# Minibinder design against an Aequorivita lipocalin-like protein

The target is a lipocalin-like domain-containing protein from Aequorivita, possibly a single domain of it.

Target sequence: MRDILIATNWKVASYIDSGVDETGDYNGYTVDFKVNDQVTATNGSNTNNGSWLVNGSGNELTLNFTGVPFNEFNDDWDIVSVLPTRIELRDVSGGGGGTDILIFEKI

Starting binder sequence: LREYFSEEELRDLLEFFRGRRSRRALRARRLFKRRVLRRMDRRDRKELRERAREFLRENPDDFEAFLQFLNDFFEEYFRRNGIRNFEELLNQ

The predicted pose of the binder on its target:
Amino acid sequence: MRDILIATNWKVASYIDSGVDETGDYNGYTVDFKVNDQVTATNGSNTNNGSWLVNGSGNELTLNFTGVPFNEFNDDWDIVSVLPTRIELRDVSGGGGGTDILIFEKI
Amino acid sequence: LREYFSEEELRDLLEFFRGRRSRRALRARRLFKRRVLRRMDRRDRKELRERAREFLRENPDDFEAFLQFLNDFFEEYFRRNGIRNFEELLNQ
């Protein structure tokens, strides 16, 4: 998981929050997961910095950005699938609150 | 909440939490997110969504009860986070 994330830059291919497609707020950003557990997301004009952690079991990715709009992703995400070109994350809310989706694709 | 949003906006927001995805409901949700939800931790935003959905399952079509639920939720949220009121939240 870590090696795949570090190997390339990523774009937000999909972000579904509360059943609403908000992907467009992230258009143009390049996401770079670094070996020092730092992550950056930049569109050339705005840069969000944060940290990332894949848990010991390899089934969760934790994101923690300090800026807008990437602070929206701050959570422990369930890792649904990992490919060299595509990472699919989900966050299932308890009590039938629905599922949020976050997908990164290799640039 | 009535001080910061029109009755129409709050009714449209109720429809969003009920699960409706009309243009009006989506607009109300986007306004609410821009003004309120973006200032909250994602965990607290998810808690609000979960509790609102459960509340509306038990109390369908009761707008005043929905508003009271929201006021109670944010009162607890403010207390937990050391925030005095909505005005302080919105000015962060």

All structures and outcomes described here were predicted by computation, and none was measured.

## Positions along the binder's helices

Step 1 made the changes F16H in binder helix 1 and R29F in helix 2. The starting design had no dependable placement on the target, so neither old residue had known partners. The pair was computed to be unfavorable. The variant's placement was also uncertain, leaving no contacts to explain the result.

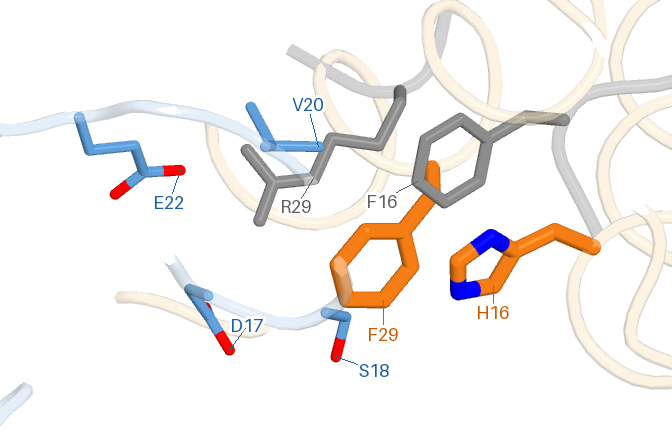
Binder changes R29F and F16H near target D17, S18, V20 and E22, with old side chains in gray, new ones in orange and target residues in blue. These views use one predicted model apiece and draw its polar contacts as dashes; the text counts only contacts that most of the models share.

Step 2 returned to the starting design with R53E and R57V, replacing two helix 3 arginines whose contacts were likewise unknown. The prediction was essentially unchanged. Reducing the positive charge here did not settle the binder onto a site, and the starting design remained the current lead.

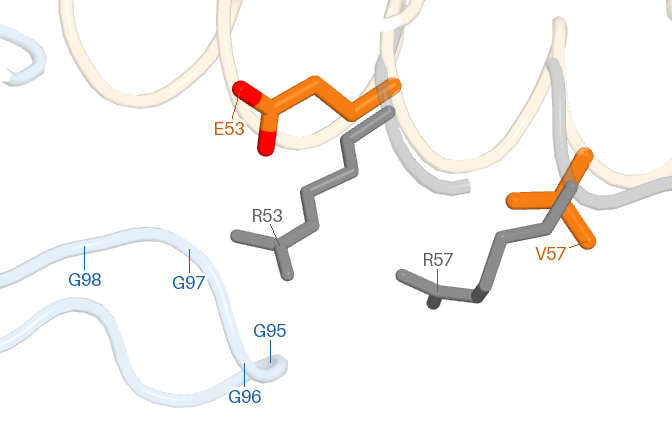
Binder changes R53E and R57V, shown with target G95, G96, G97 and G98.

Step 3 combined F16L with R21Y, in the loop after helix 1, again at positions with no established partners. This variant came out behind in the prediction. It had no reliable binding mode either, so the cause was unclear.

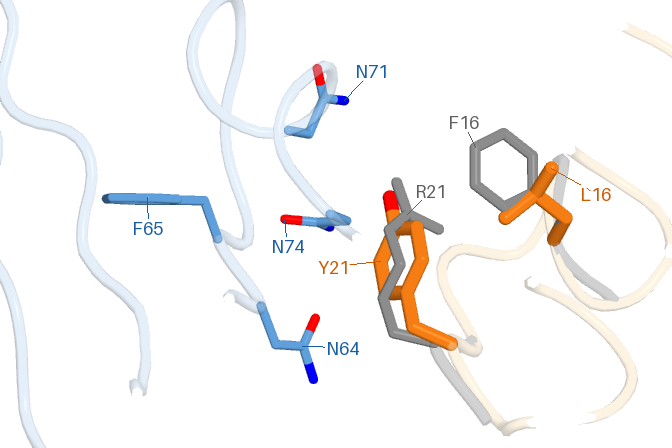
Binder changes R21Y and F16L near target N64, F65, N71 and N74, with the old binder laid onto the new pose.

Step 4 replaced three arginines of the still unplaced starting design: R29Y in helix 2, and R42G and R53T in helix 3. The modelled interface improved, and this design became the current lead. The binder now had a defined position. Its Y29 lay against target D17 and hydrogen-bonded to it, G42 made a backbone-to-backbone hydrogen bond with target N71, and T53 grazed the target's G95–G97 loop. Glycine may have allowed a close approach of the backbones, while tyrosine offered a hydroxyl suited to an aspartate, but the step could not apportion the credit.

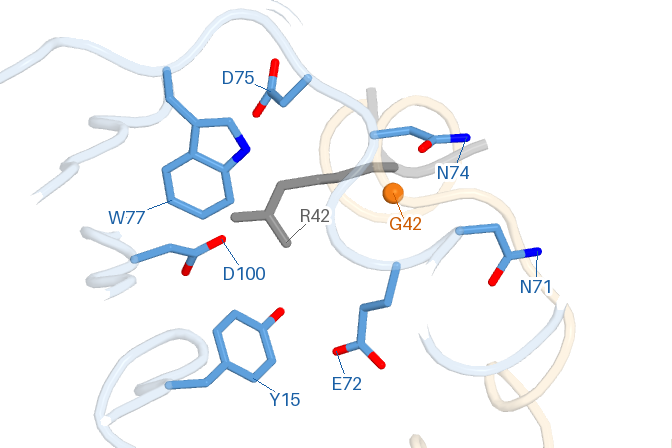
Binder change R42G, shown with target Y15, N71, E72, N74, D75, W77 and D100.

## Helices 2 and 3 at the target's acidic surface

Step 5 introduced L26K, K46S and E50R. Binder L26 had rested on target V20, K46 had formed salt bridges with target D75, D91 and D100, and E50 had lain against target G94. The modelled interface deteriorated sharply, and the binder lost its defined position. Serine is too short and lacks the charge to replace a lysine in an aspartate cluster, and lysine is a poor partner for valine. Either mismatch could have contributed.

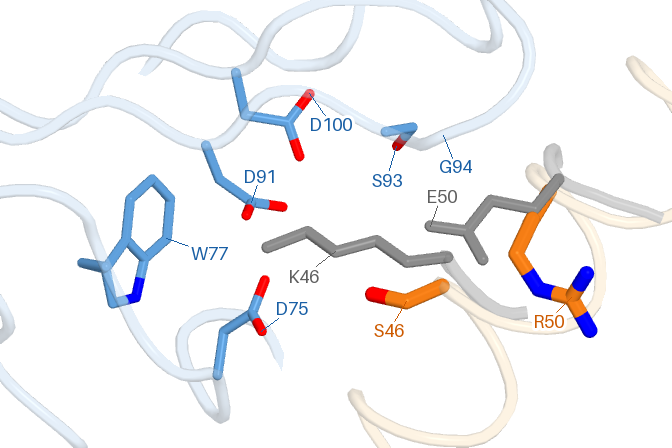
Binder changes K46S and E50R near target D75, W77, D91, S93, G94 and D100, with the variant laid onto the earlier design's pose.

Step 6 tried R30H and R45E. Binder R30 had touched target V20 and paired with E22, while R45 had hydrogen-bonded to target Y15 and bridged to D17 and E72. By the model, the variant was much less likely to bind. No dependable placement remained. The probable reason was electrostatic, since histidine is mostly neutral and glutamate would put a negative charge among the target's carboxylates.

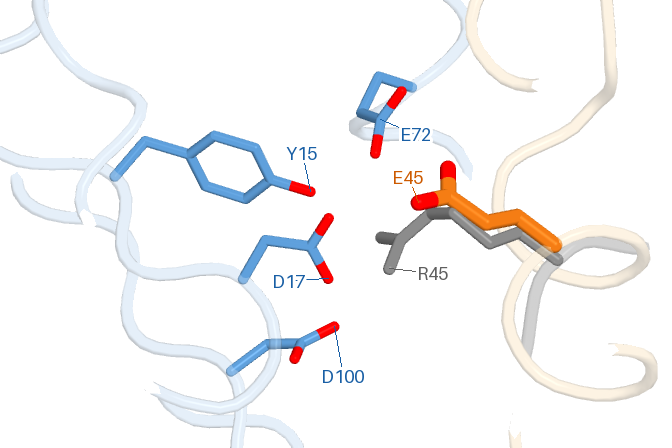
Binder change R45E, shown with target Y15, D17, E72 and D100.

Step 7 brought in R39L, D41S and E50M. Binder R39 had only brushed target V68 and N71, D41 in the loop before helix 3 had hydrogen-bonded to target N74, and E50 had contacted G94. The set was computed to be strongly unfavorable, and the binder's placement became uncertain. Those modest contacts did not readily explain so large a loss.

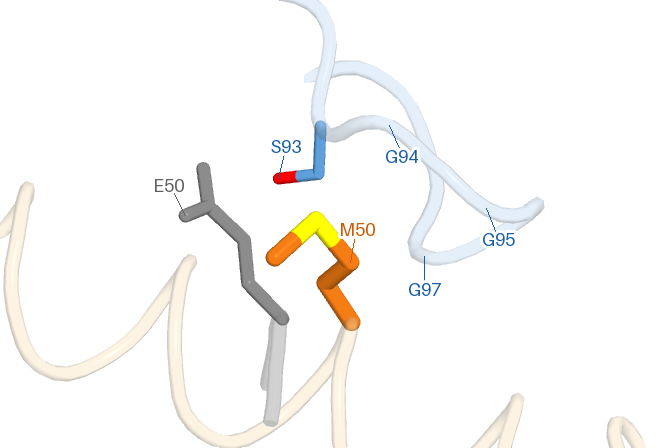
Binder change E50M, shown with target S93, G94, G95 and G97.

Step 8 made the changes K33R, R45K and E50R. Binder K33 had formed salt bridges with target D17 and E72, R45 had engaged those same acids along with Y15, and E50 had sat against G94. The variant came out ahead in the prediction and became the current lead.

The new R33 bridged to target E22, D25 and E72, K45 kept the arginine's partners, and R50 only skimmed G94 and G95. Elsewhere, binder R21 gained a hydrogen bond to the backbone of target G96, and R49 no longer rested on S18. Arginine's broad charged group may have suited the scattered acids around position 33, and removing a glutamate may have helped against so negative a target. E50R had also been part of step 5, which suggested that the other changes there caused that loss.

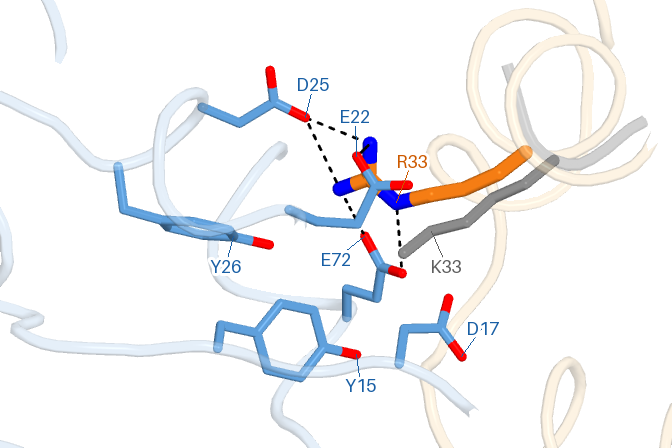
Binder change K33R, shown with target Y15, D17, E22, D25, Y26 and E72.

## Contacts around target V20 and N71

Step 9 paired L26I with D41G. In the current lead, binder L26 made only glancing contact with target V20, and D41 lay against N74 and hydrogen-bonded to it. The changes were expected to enhance affinity, and both were carried forward.

Binder I26 sat more fully on V20, although Y29 lost its contact with that valine. G41 gave up the N74 bond and just reached target N71 and E72. Nearby, the backbone of binder R38 gained a hydrogen bond to N71, and R43 gained one to the backbone of target L63. A flexible, uncharged glycine may have let this corner settle closer, though isoleucine's fit could also have mattered.

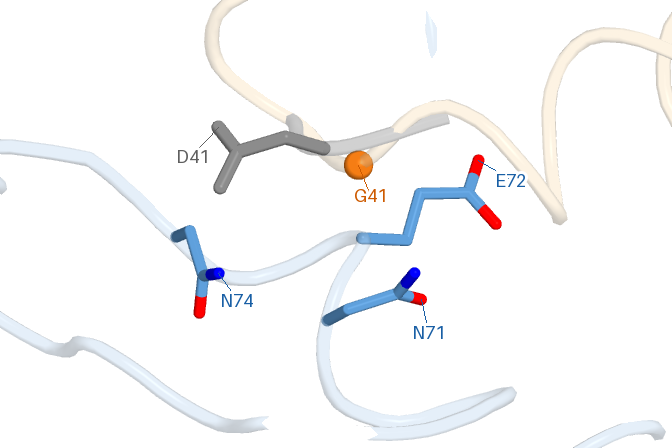
Binder change D41G, shown with target N71, E72 and N74.

Step 10 tested R21H, Y29R and R33L. Binder R21 had hydrogen-bonded to the backbone of target S18, Y29 had engaged D17, and R33 had by now been bridging to D17, E22, D25 and E72. The variant fell far behind in the prediction and had no settled position. Putting leucine into an acidic patch was a plausible cause, but the bonds made by R21 and Y29 were disturbed at the same time.

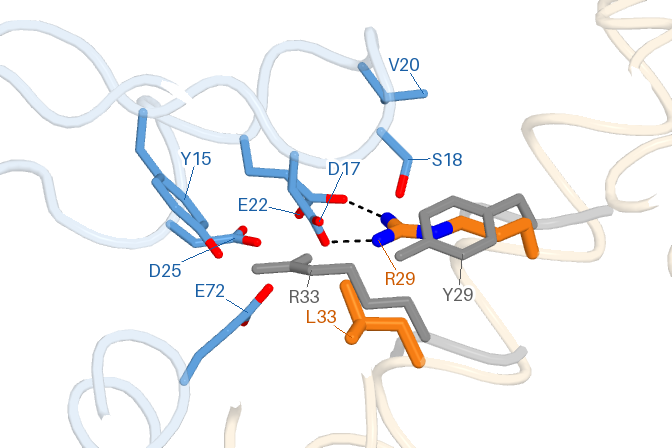
Binder changes R33L and Y29R, shown with target Y15, D17, S18, V20, E22, D25 and E72.

Step 11 combined R21N and R30L. Binder R21 had bonded to the S18 backbone, while R30 had rested on target V20, hydrogen-bonded to the D21 backbone and paired with E22. The pair was expected to reduce affinity greatly. N21 held no lasting contact, and L30 touched V20 and E22 without either polar interaction. Nonpolar contact alone apparently could not make up for what the two arginines had supplied.

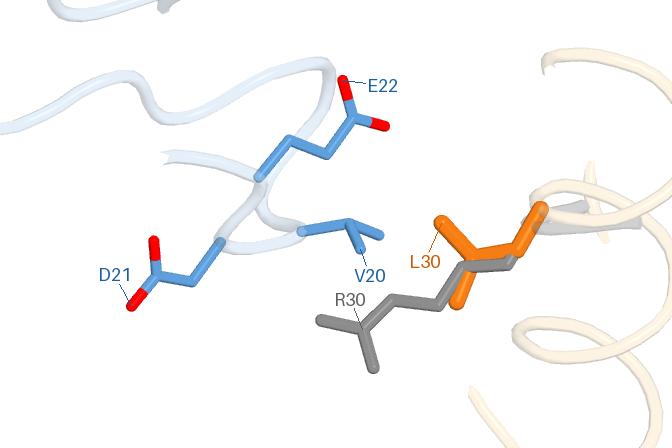
Binder change R30L, shown with target V20, D21 and E22.

Step 12 made the single change F17Y in helix 1, where the binder's phenylalanine had no persistent contact with the target. It was computed to be favorable, and the variant became the current lead. Binder Y17 made no persistent contact either, so the gain belonged to this change but had no explanation at the interface.

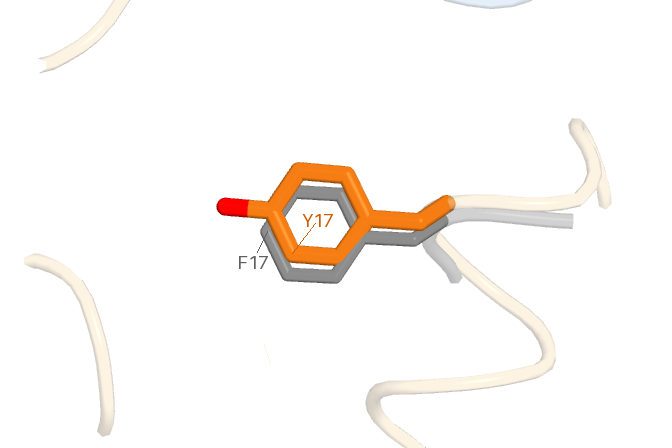
Binder change F17Y, with no target residue close enough to be drawn.

## Helix 3 and its neighbors in helix 2

Step 13 restored three starting arginines through G42R, K45R and T53R. Binder G42 had made the backbone bond with target N71, K45 had engaged Y15, D17 and E72, and T53 had rested on G95. The modelled interface deteriorated markedly.

R42 reached target Y15, N74 and W77 and bridged to D75, D91 and D100, but the N71 bond was gone. R45 kept its salt bridges without the Y15 bond, and R53 had no steady partner. Binder R49 gained a bond to the G97 backbone, while R38 lost its bond to N71, R43 its bond to N64, and R33 its close contact with E72. The bulky R42 may have pried this region away from the target, at a cost its new salt bridges did not repay.

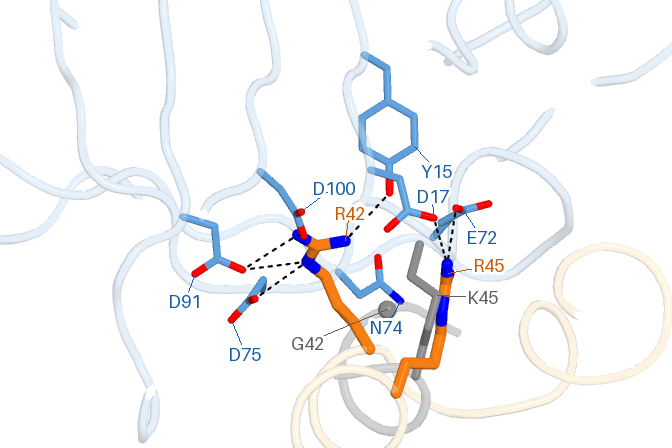
Binder changes G42R and K45R, shown with target Y15, D17, E72, N74, D75, D91 and D100.

Step 14 tried R43V and R49K. Binder R43 had hydrogen-bonded to target N64 and the backbones of L63 and N74, lain along N74 and D75, and paired with D76. R49 had contacted S18 and G97 and bridged to D100. The model rated this variant less likely to bind. V43 kept only the N74 interactions, whereas K49 preserved most of the arginine's role and added a bond to the G98 backbone. The valine was therefore the likelier cause.

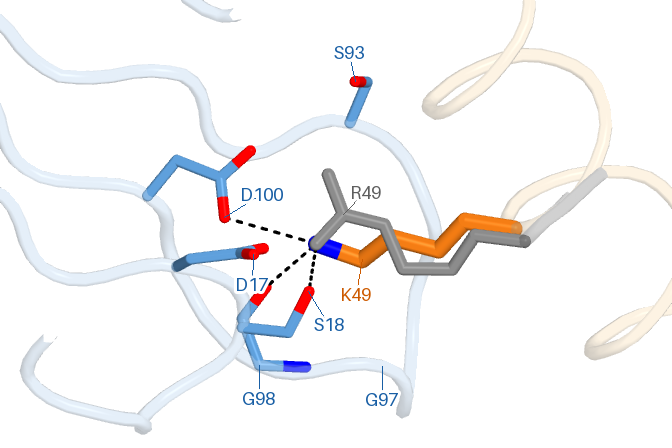
Binder change R49K, shown with target D17, S18, S93, G97, G98 and D100.

Step 15 isolated K45R, replacing the lysine that bonded to target Y15 and bridged to D17 and E72. The change was computed to be unfavorable. R45 retained those partners and added a salt bridge with D100, closer contact with E72 and a bond to its backbone. The contacts did not explain the loss, but the result showed that the model preferred lysine here, which may also have contributed to steps 8 and 13.

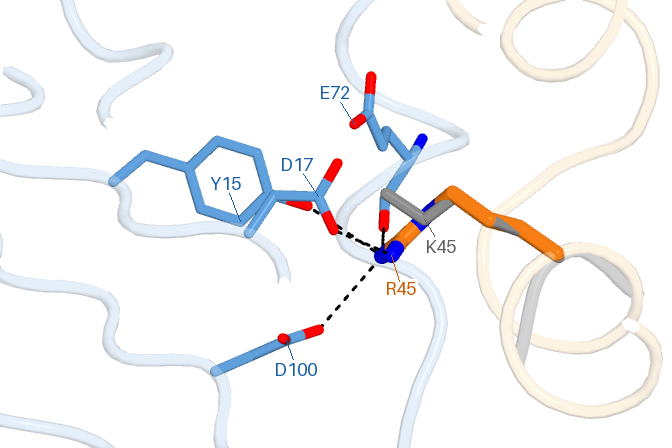
Binder change K45R, shown with target Y15, D17, E72 and D100.

Step 16 made three changes in helix 2: I26V, Y29H and M40E. Binder I26 had rested on target V20, Y29 had bonded to D17, and M40 had lightly touched N71. The variant was expected to reduce affinity severely, and it could not be placed reliably. The shorter residues may have fallen short of V20 and D17, and the glutamate may have been repelled by the acidic surface.

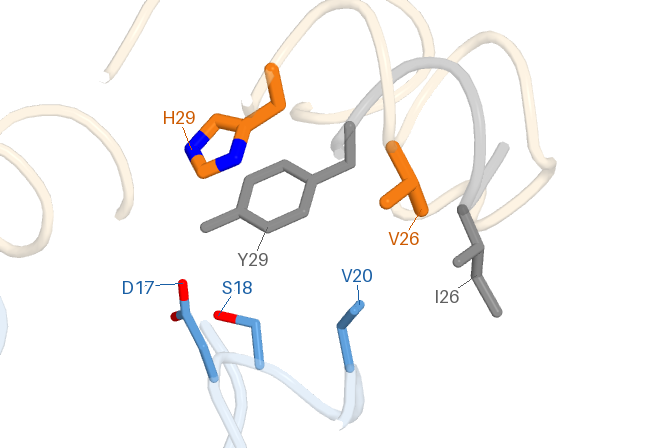
Binder changes Y29H and I26V, shown with target D17, S18 and V20.

## The whole interface

The best design was the lead from step 12, carrying F17Y, L26I, R29Y, K33R, D41G, R42G, R45K, E50R and R53T. It came out far ahead of the start in the prediction, with a confidently modelled interface.

Final binder sequence: LREYFSEEELRDLLEFYRGRRSRRAIRAYRLFRRRVLRRMGGRDKKELRRRATEFLRENPDDFEAFLQFLNDFFEEYFRRNGIRNFEELLNQ

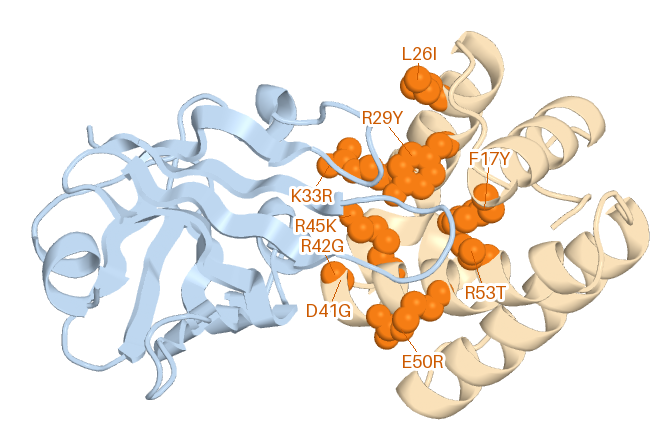
The final complex, with the target in pale blue, the binder in pale orange and side chains that differ from the start as orange spheres.

The predictions favored positive side chains matched to the target's acidic patches. Binder R30 served target E22, and R33 spanned D17, E22, D25 and E72. In helix 3, R43 reached N64 and D76, K45 served Y15, D17 and E72, K46 met D75, D91 and D100, and R49 paired with D100. Around target V20, the favored design offered nonpolar F16 and I26, with Y29 bonding to D17 and R21 to the S18 backbone.

The model also favored small residues at close approaches, with glycines at binder positions 41 and 42 near target N71 and threonine at 53 against G95. Only two preferences were tested alone: tyrosine over phenylalanine at 17, and lysine over arginine at 45. The others rested on grouped changes. On that evidence, the predictions argued against neutralizing or reversing the charges that face the acidic patches, shortening the residues at 26 and 29, and placing bulk at 42, even where it added salt bridges.